The target is a DUF4258 domain-containing protein, possibly a single domain of it. Its binding site combines a helical segment with neighbouring strands and is rich in basic residues. The binder is an antibody Fv, with residues labelled heavy or light and every chain numbered sequentially. All structures and binding changes described here are computed, not measured in the laboratory.

Target sequence: MRIQFSRHAEFQMKLRDVSKEIVRTVVRKSEKTTHRDDRTIVAQKKVRWHARDVLCRVIYKKIDKNTIRIITTYITTKIDKYSL

Starting design: VH: EVQLVESGGGLVQPGGSLRLSCAASGFSVEFNFMHWVRQAPGKGLEWVAVVLSIAEQTNYADSVKGRFTISADTSKNTAYLQMNSLRAEDTAVYYCSRIYWDSDTGLDYWGQGTLVTVSS VL: DIQMTQSPSSLSASVGDRVTITCRASQDISNYLAWYQQKPGKAPKLLIYSASTLQSGVPSRFSGSRSGTDFTLTISSLQPEDFATYYCQQDYESPLSFTFGQGTKVEIK

Here is the predicted structure of the unmutated complex.
Amino acid sequence: MRIQFSRHAEFQMKLRDVSKEIVRTVVRKSEKTTHRDDRTIVAQKKVRWHARDVLCRVIYKKIDKNTIRIITTYITTKIDKYSL
Amino acid sequence: EVQLVESGGGLVQPGGSLRLSCAASGFSVEFNFMHWVRQAPGKGLEWVAVVLSIAEQTNYADSVKGRFTISADTSKNTAYLQMNSLRAEDTAVYYCSRIYWDSDTGLDYWGQGTLVTVSS
Amino acid sequence: DIQMTQSPSSLSASVGDRVTITCRASQDISNYLAWYQQKPGKAPKLLIYSASTLQSGVPSRFSGSRSGTDFTLTISSLQPEDFATYYCQQDYESPLSFTFGQGTKVEIK
């Protein structure tokens, strides 16, 4: 599976110091996924970020059977909000 | 086909409030960057606000921060601009526009605009 | 804070003239610059994105170029429908922040 990054995703990752490695881990080893439609997915995983336990949420689209493209990502401390 | 239709403009007194709507068709508001851009009479274009609602990401021009709130209702495929504490300098035509989530094209579709007049 | 300085603020030209409008960014923005056309009472229309790529449906007489932080919109042979105001816009900071130039009004001579 190929993981591509939109320009916006790369900008947000740089701004928030979120590595491509973290994003790939969230996509490949997500703890929860939510399908917003047939091609749009929100994946999330608890990660260690700047010595804190946070939830990393990654929003992506399926481009084809072997390719996804990251729309954006963000970090939140509101773990309980998204755990259900 | 992509369409954007603004509504909600009108005459309001300073300190008042208005809510603008941008009804979209031909694409999903949820997955795309929805923008408001305004133009005071006889003046240039000024970017106002953006939302990417799927990621709960927003940003505002310094001139409106704290007074304006951009949002979207994905079930109605509509973006909103809630304008509070309006001032005379907020008088403008307000345009809704978008950036496609995976595009580097800039603001490719625009609505017709809605006029907001802030006057005593 | 990226500032876009557009010049000239206005110009007069005749049908058939070659028209050049310049936009300077206050810092390097790569090729992340768009050009818009606006006629009175109408919404802006996207002409060029990524400094030099023509939007679909835009006549080939429009072209864009970049030299460092200087960007140029050229109309090779001005037509009657091209009398309008033109804006440049940086989108280097991705879709979460934008800056427009002040505009260039192209008038009939």
């Amino acid at each position: 599976m190929r993981i591509q990054f939109s320009r916006h995703a790369e900008f947000q990752m740089k701004l928030r110091d979120v590595s491509k490695e973290i994003v790939r881990t969230v996509v490949r080893k997500s703890e929860k996924t939510t399908h917003r439609d047939d091609r749009t997915i929100v994946a999330q995983k608890k990660v260690r970020w700047h010595a804190r336990d946070v939830l990393c949420r990654v929003i992506y689209k399926k481009i084809d059977k072997n390719t996804i493209r990251i729309i954006t990502t963000y970090i939140t401390t509101k773990i309980d909000k998204y755990s259900l | 086909e992509v369409q954007l239709v603004e509504s909600g403009g009108g005459l309001v007194q300073p300190g008042g409030s208005l809510r603008l709507s941008c009804a979209a068709s031909g694409f999903s508001v949820e997955f795309n960057f929805m923008h408001w851009v305004r133009q005071a009479p006889g003046k240039g274009l000024e970017w106002v606000a953006v939302v990417l609602s799927i990621a709960e990401q927003t940003n505002y021009a310094d001139s409106v921060k704290g007074r304006f709130t951009i949002s979207a209702d994905t079930s109605k495929n509509t973006a909103y601009l809630q304008m509070n504490s309006l001032r005379a300098e907020d008088t403008a035509v307000y345009y809704c526009s978008r950036i496609y989530w995976d595009s580097d094209t800039g603001l490719d579709y625009w609505g017709q605009g809605t006029l907001v007049t802030v006057s005593s | 804070d990226i500032q876009m300085t557009q010049s000239p603020s206005s110009l007069s030209a005749s049908v058939g003239d070659r028209v050049t409008i310049t936009c300077r960014a206050s810092q390097d923005i790569s090729n992340y610059l768009a050009w818009y056309q606006q006629k009175p009472g109408k919404a802006p229309k996207l002409l060029i994105y990524s400094a030099s790529t023509l939007q679909s449906g835009v006549p080939s007489r429009f072209s864009g170029s970049r030299s460092g932080t200087d960007f140029t919109l050229t109309i090779s042979s001005l037509q009657p429908e091209d009398f309008a105001t033109y804006y440049c816009q940086q989108d280097y900071e991705s879709p979460l922040s934008f800056t427009f130039g002040q505009g260039t009004k192209v008038e009939i001579k």

In the starting model, heavy CDR1 meets target R36, D37 and T40, heavy CDR2 lies against target I59, T72 and Y74, and heavy CDR3 reaches target K61, I63, R69 and I71. Light CDR3 faces the helix carrying target R7, H8 and F11. Each candidate is built on the current lead, initially this design.

Relative to the starting design, heavy F31→W greatly weakens the predicted association. The phenylalanine rests against target R36, D37 and T40, whereas the tryptophan variant cannot be placed reliably on the target. The larger indole may not fit this space, and the mutation is dropped.

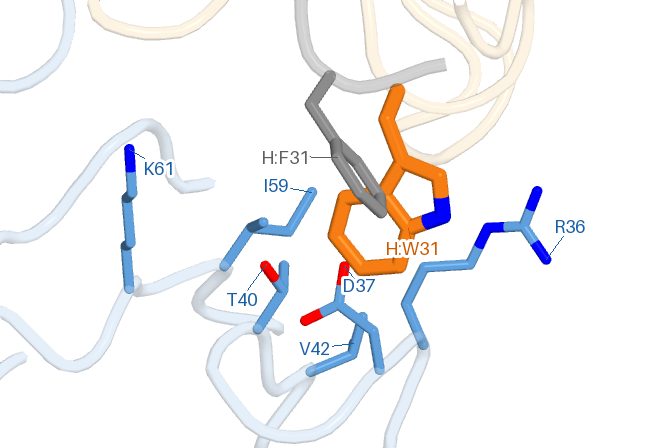
Heavy F31→W with target R36, D37, T40, V42, I59 and K61, showing the old side chain in gray, the new one in orange and target residues in blue. Dashes in these pictures mark polar contacts in a single prediction; some don't hold up in repeat predictions, and the text doesn't count them.

The light S30→K/Y32→R mutant is expected to bind more avidly than the current lead, and replaces it. Light position 30 makes no lasting contact with either side chain. Light R32 lies against target R7 as the tyrosine did, although it brings two positive charges together. Light P95 gains packing with target R7 and F11, while heavy E56 loses a hydrogen bond to target Y82. These contacts do not clearly explain the gain, and neither mutation can be credited alone.

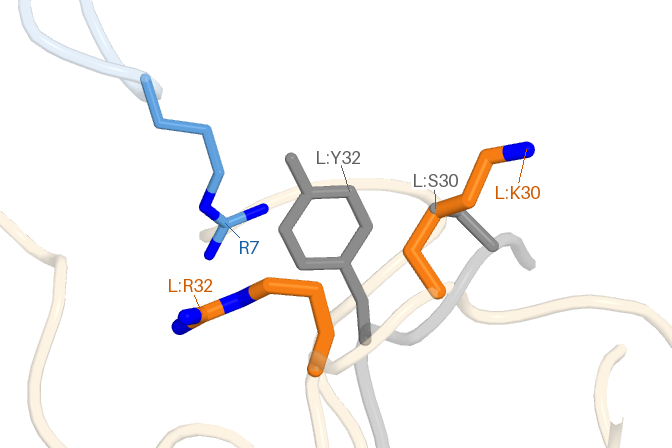
Light S30→K/Y32→R with target R7.

For light E93→Q, the predicted verdict is neutral. The glutamate only grazes target F11 and the glutamine makes no persistent contact, so this CDR3 charge appears dispensable. The lead is unchanged.

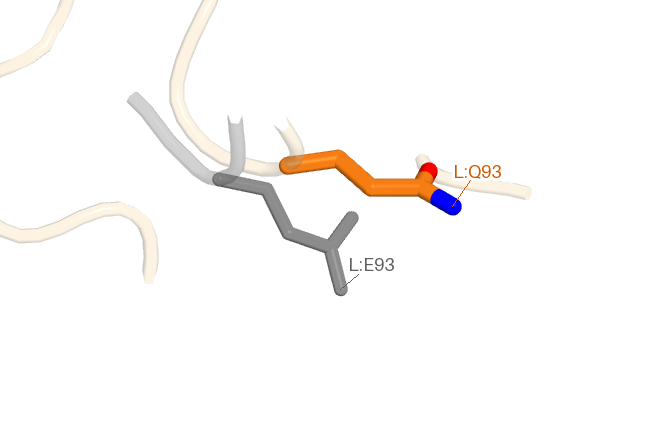
Light E93→Q, with no target residue near enough to be drawn.

By the model's reckoning, the heavy Q57→E variant is a much weaker binder than the current lead. The glutamine hydrogen-bonds to target H8, Q12 and T72 and to the backbone of target T73, linking helix and strand. With glutamate, no dependable binding mode emerges. An amide both donates and accepts hydrogen bonds, whereas a carboxylate only accepts them, which may matter in these surroundings. Glutamine stays.

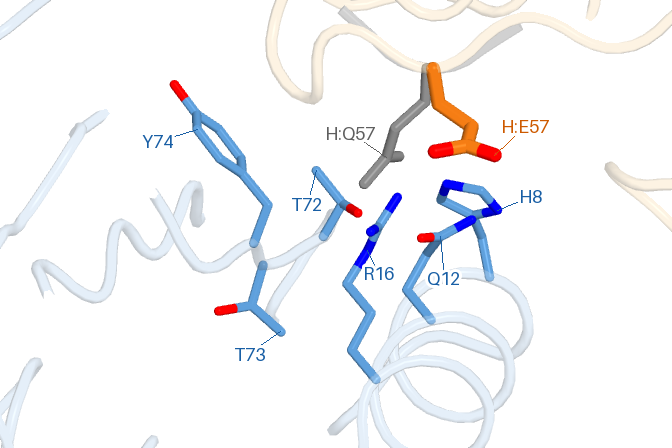
Heavy Q57→E laid onto the earlier design's pose, with target H8, Q12, R16, T72, T73 and Y74.

Heavy F31→Y/F33→T/I54→F sharply weakens the modelled association and is discarded. Heavy Y31 hydrogen-bonds to target R36 and reaches I59 but gives up D37 and T40. Heavy F54 leaves target R36 and spreads over the strands, including target R57, V58, T72 and Y74. Heavy T33 loses the packing that phenylalanine made with target H8, and heavy Q57 loses its hydrogen bonds to target H8 and T72. The new contacts apparently fail to offset these losses, though no single mutation can be blamed.

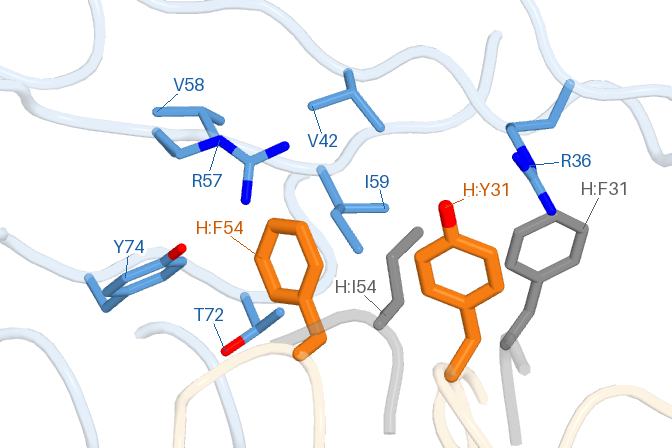
Heavy F31→Y and I54→F with target R36, V42, R57, V58, I59, T72 and Y74.

The light L96→R mutant is predicted to bind far less avidly than the current lead. Leucine sits against target H8, but arginine finds no stable partner. Heavy Q57 also disengages from target T72, and light S94 from target F11, despite a new salt bridge between heavy D104 and target R7. A long, charged side chain probably suits this helix face less well than a compact hydrophobic one, and leucine is retained.

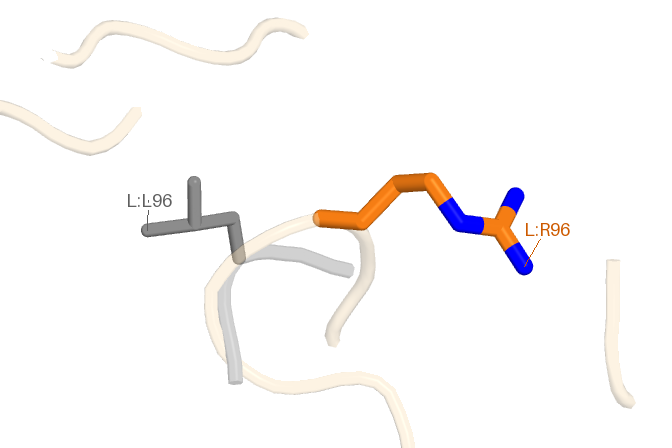
Light L96→R, with the old binder laid onto the new pose and no target residue near enough to be drawn.

For heavy F31→Y/I54→L, the computed verdict is a large loss. Both original residues touch target R36, with the isoleucine also covering target V42 and I59, and the variant yields no trustworthy complex. An added hydroxyl and shifted branching are modest changes, so this patch may be sensitive to shape, but their effects cannot be separated. Neither is kept.

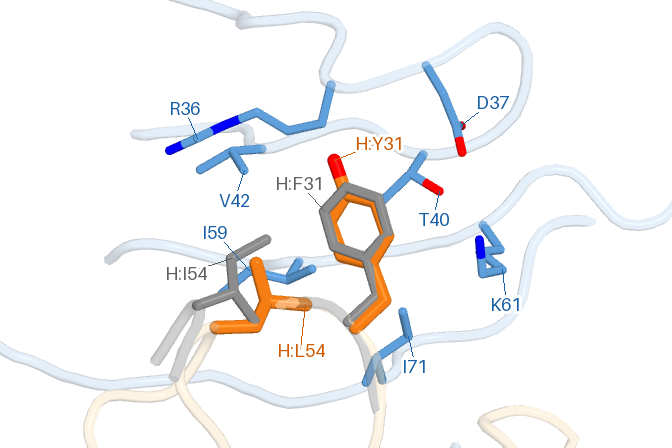
Heavy F31→Y/I54→L laid onto the earlier design's pose, with target R36, D37, T40, V42, I59, K61 and I71.

The model rates heavy F31→L/L52→F/Q57→E about as good a binder as the current lead, which stays in place. Heavy L31 keeps target R36 and T40 but not D37, and heavy F52 adds target I71 to its contact with T72. Heavy E57 retains the hydrogen bond to target H8 and forms a salt bridge with R16, while losing its bonds to Q12, T72 and T73. Since Q57→E alone is strongly unfavorable, one or both accompanying mutations seem to compensate.

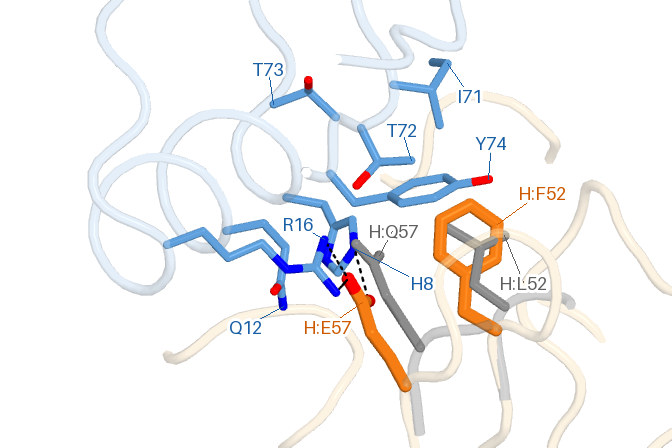
Heavy L52→F and Q57→E with target H8, Q12, R16, I71, T72, T73 and Y74.

Heavy S53→P/W101→F together with light Y92→H strengthens the predicted association, giving a new lead. Heavy position 53 remains out of steady contact, and light position 92 still only brushes target R7. Where heavy W101 covered target K61, I63, R69 and I71, the phenylalanine contacts T40 and I71. Target K61 now gains a hydrogen bond from heavy Y100 and a salt bridge with heavy D102. The smaller ring may open the lysine to these polar partners, although the three mutations are not tested separately.

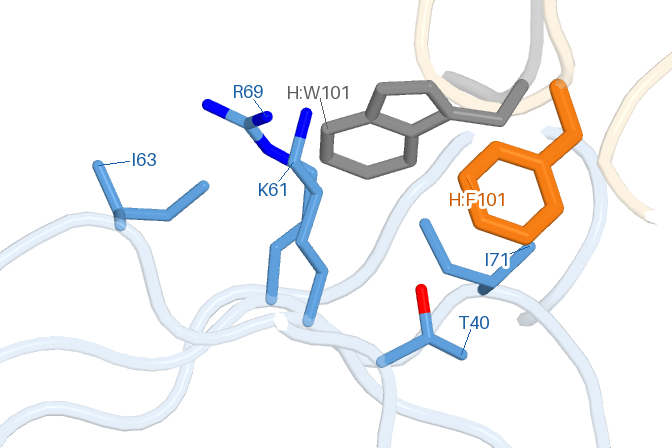
Heavy W101→F with target T40, K61, I63, R69 and I71.

The heavy F33→E mutant should, in the model, bind far less avidly than the current lead. The phenylalanine packs against target H8, and without it the Fv has no convincing placement. A carboxylate is probably a poor substitute for a ring at this contact, even on a basic target, and the mutation is set aside.

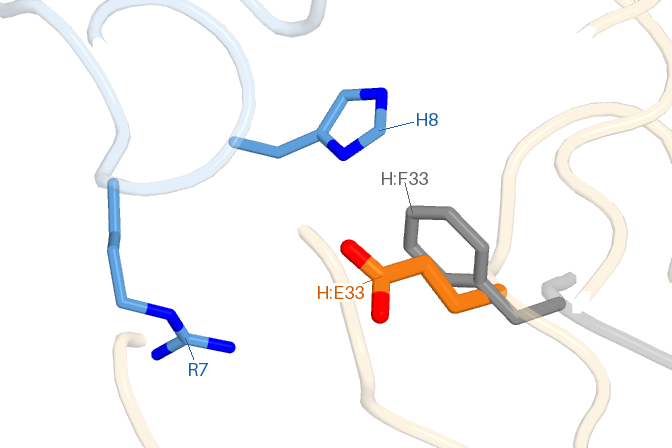
Heavy F33→E with target R7 and H8.

For heavy D102→S, the predicted verdict is a large loss. Aspartate forms salt bridges with target K61 and R69 and rests against I71, whereas serine just skims R69. Heavy F101 also loses target T40. Removing the negative charge between these basic side chains is the likely cause, and aspartate remains.

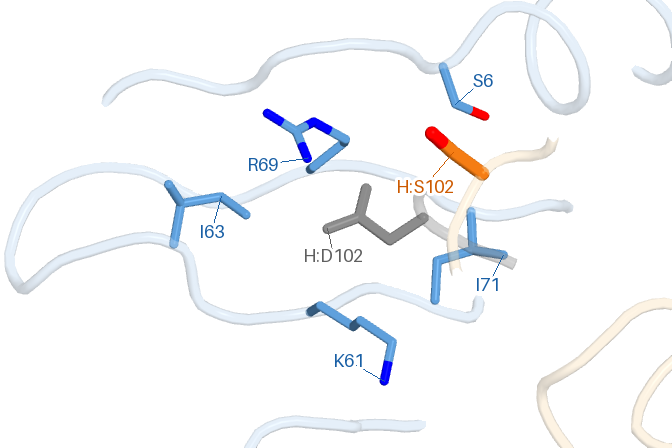
Heavy D102→S with target S6, K61, I63, R69 and I71.

By the model's reckoning, heavy Q57→E on this newer background is a much weaker binder than the current lead, and is not adopted. Glutamate preserves the hydrogen bonds to target H8 and T72 and adds a salt bridge with R16, so the local contacts do not explain the result. Farther away, heavy F101 loses target T40 and heavy D102 loses target I71, which may reflect a shift of the Fv.

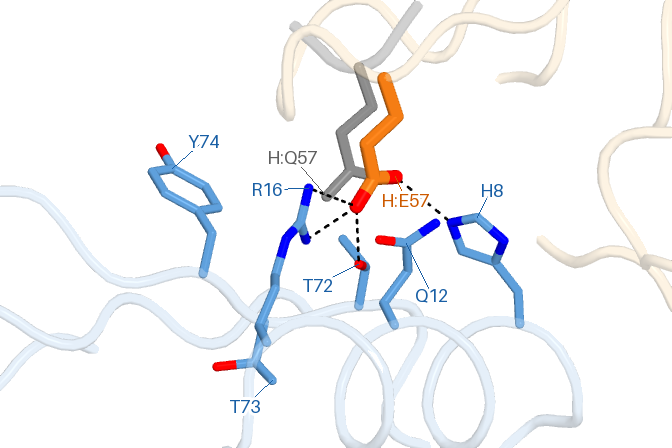
Heavy Q57→E with target H8, Q12, R16, T72, T73 and Y74.

Relative to the current lead, heavy F33→L/Q57→R/F101→A greatly weakens the predicted association. It removes the rings lying against target H8 and against target T40 and I71, and replaces the hydrogen-bonding amide with a positive charge near target R16. No reliable complex results, and any of these changes could be responsible. The candidate is dropped.

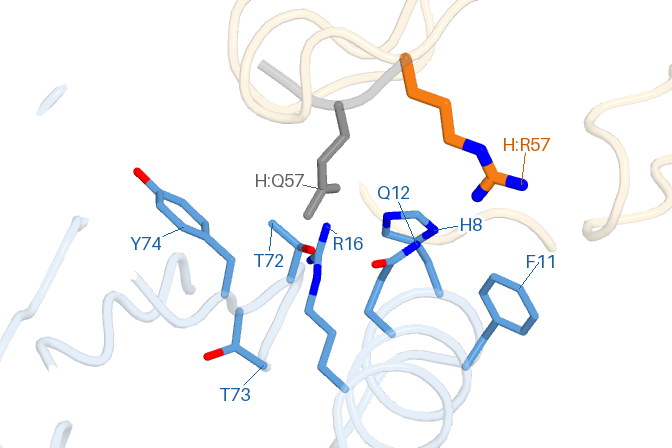
Heavy Q57→R with target H8, F11, Q12, R16, T72, T73 and Y74.

The heavy F31→L/A55→L/Y100→G mutant is expected to bind far less avidly than the current lead and is not kept. Its position on the target is uncertain. Glycine cannot reproduce the hydrogen bonds from heavy Y100 to target D38 and K61, and leucine may crowd the space where heavy A55 lightly meets target I59, T72 and Y74. Heavy L31 is tolerated in an earlier combination, which casts more suspicion on the other mutations.

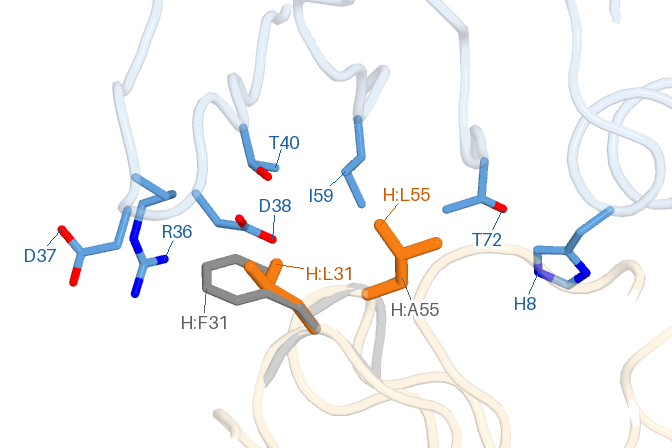
Heavy F31→L and A55→L laid onto the earlier design's pose, with target H8, R36, D37, D38, T40, I59 and T72.

For heavy N32→Y, the computed verdict is a gain, and the variant becomes the current lead. Neither residue makes sustained contact with the target. Light P95 regains packing with target R7, while heavy E56 loses its salt bridge with target K81. The contacts offer no clear explanation, though tyrosine might support the loop between heavy F31 and F33.

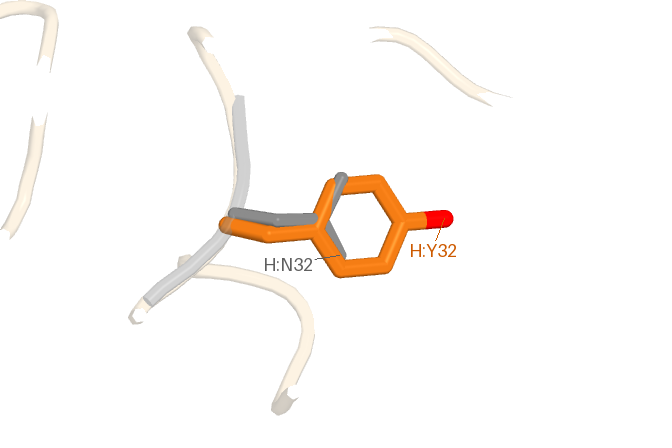
Heavy N32→Y, with no target residue near enough to be drawn.

The model rates light P95→S about as good a binder as the current lead. Proline packs against target R7 and H8, whereas serine keeps the H8 contact and hydrogen-bonds to R7. The two interactions appear roughly interchangeable, and proline is retained.

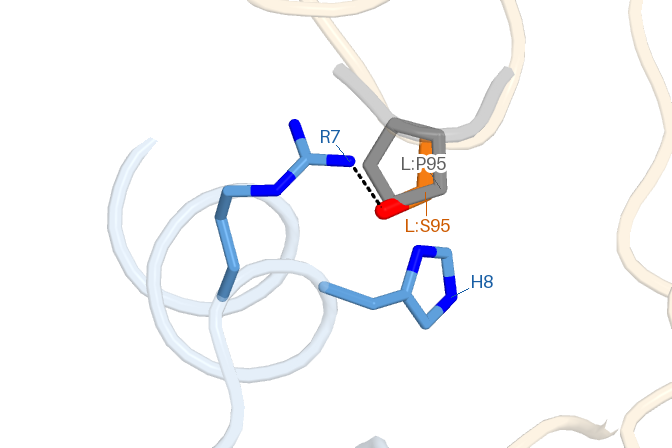
Light P95→S with target R7 and H8.

The best design overall carries heavy N32→Y/S53→P/W101→F and light S30→K/Y32→R/Y92→H. It has a confidently modelled interface and is predicted to bind far better than the starting design.

Final design: VH: EVQLVESGGGLVQPGGSLRLSCAASGFSVEFYFMHWVRQAPGKGLEWVAVVLPIAEQTNYADSVKGRFTISADTSKNTAYLQMNSLRAEDTAVYYCSRIYFDSDTGLDYWGQGTLVTVSS VL: DIQMTQSPSSLSASVGDRVTITCRASQDIKNRLAWYQQKPGKAPKLLIYSASTLQSGVPSRFSGSRSGTDFTLTISSLQPEDFATYYCQQDHESPLSFTFGQGTKVEIK

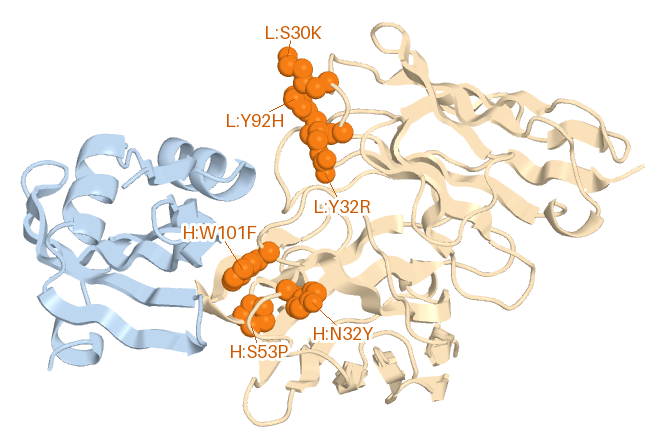
The final complex, with the target in pale blue, the binder in pale orange and side chains that differ from the start as orange spheres.

For this target, the predictions favor a binder that engages both helix and strands. Target H8 is best served by nonpolar packing from heavy F33 and light L96, with a neutral amide at heavy 57 linking it to target T72. Target K61 and R69 call for a carboxylate at heavy 102, and the best design adds heavy Y100 and F101 alongside it. Around target R36, T40 and I59, medium-sized hydrophobic residues such as heavy F31 and I54 are preferred. Salt bridges from heavy E30 to target R36 and from light D91 to target R7 are present in both the starting and final designs, but remain untested. Light 93 and 95 tolerate the small polar changes tried. The predictions argue against tryptophan at heavy 31, glutamate at heavy 33, arginine at light 96, loss of the acid at heavy 102, and glutamate at heavy 57 without compensating mutations.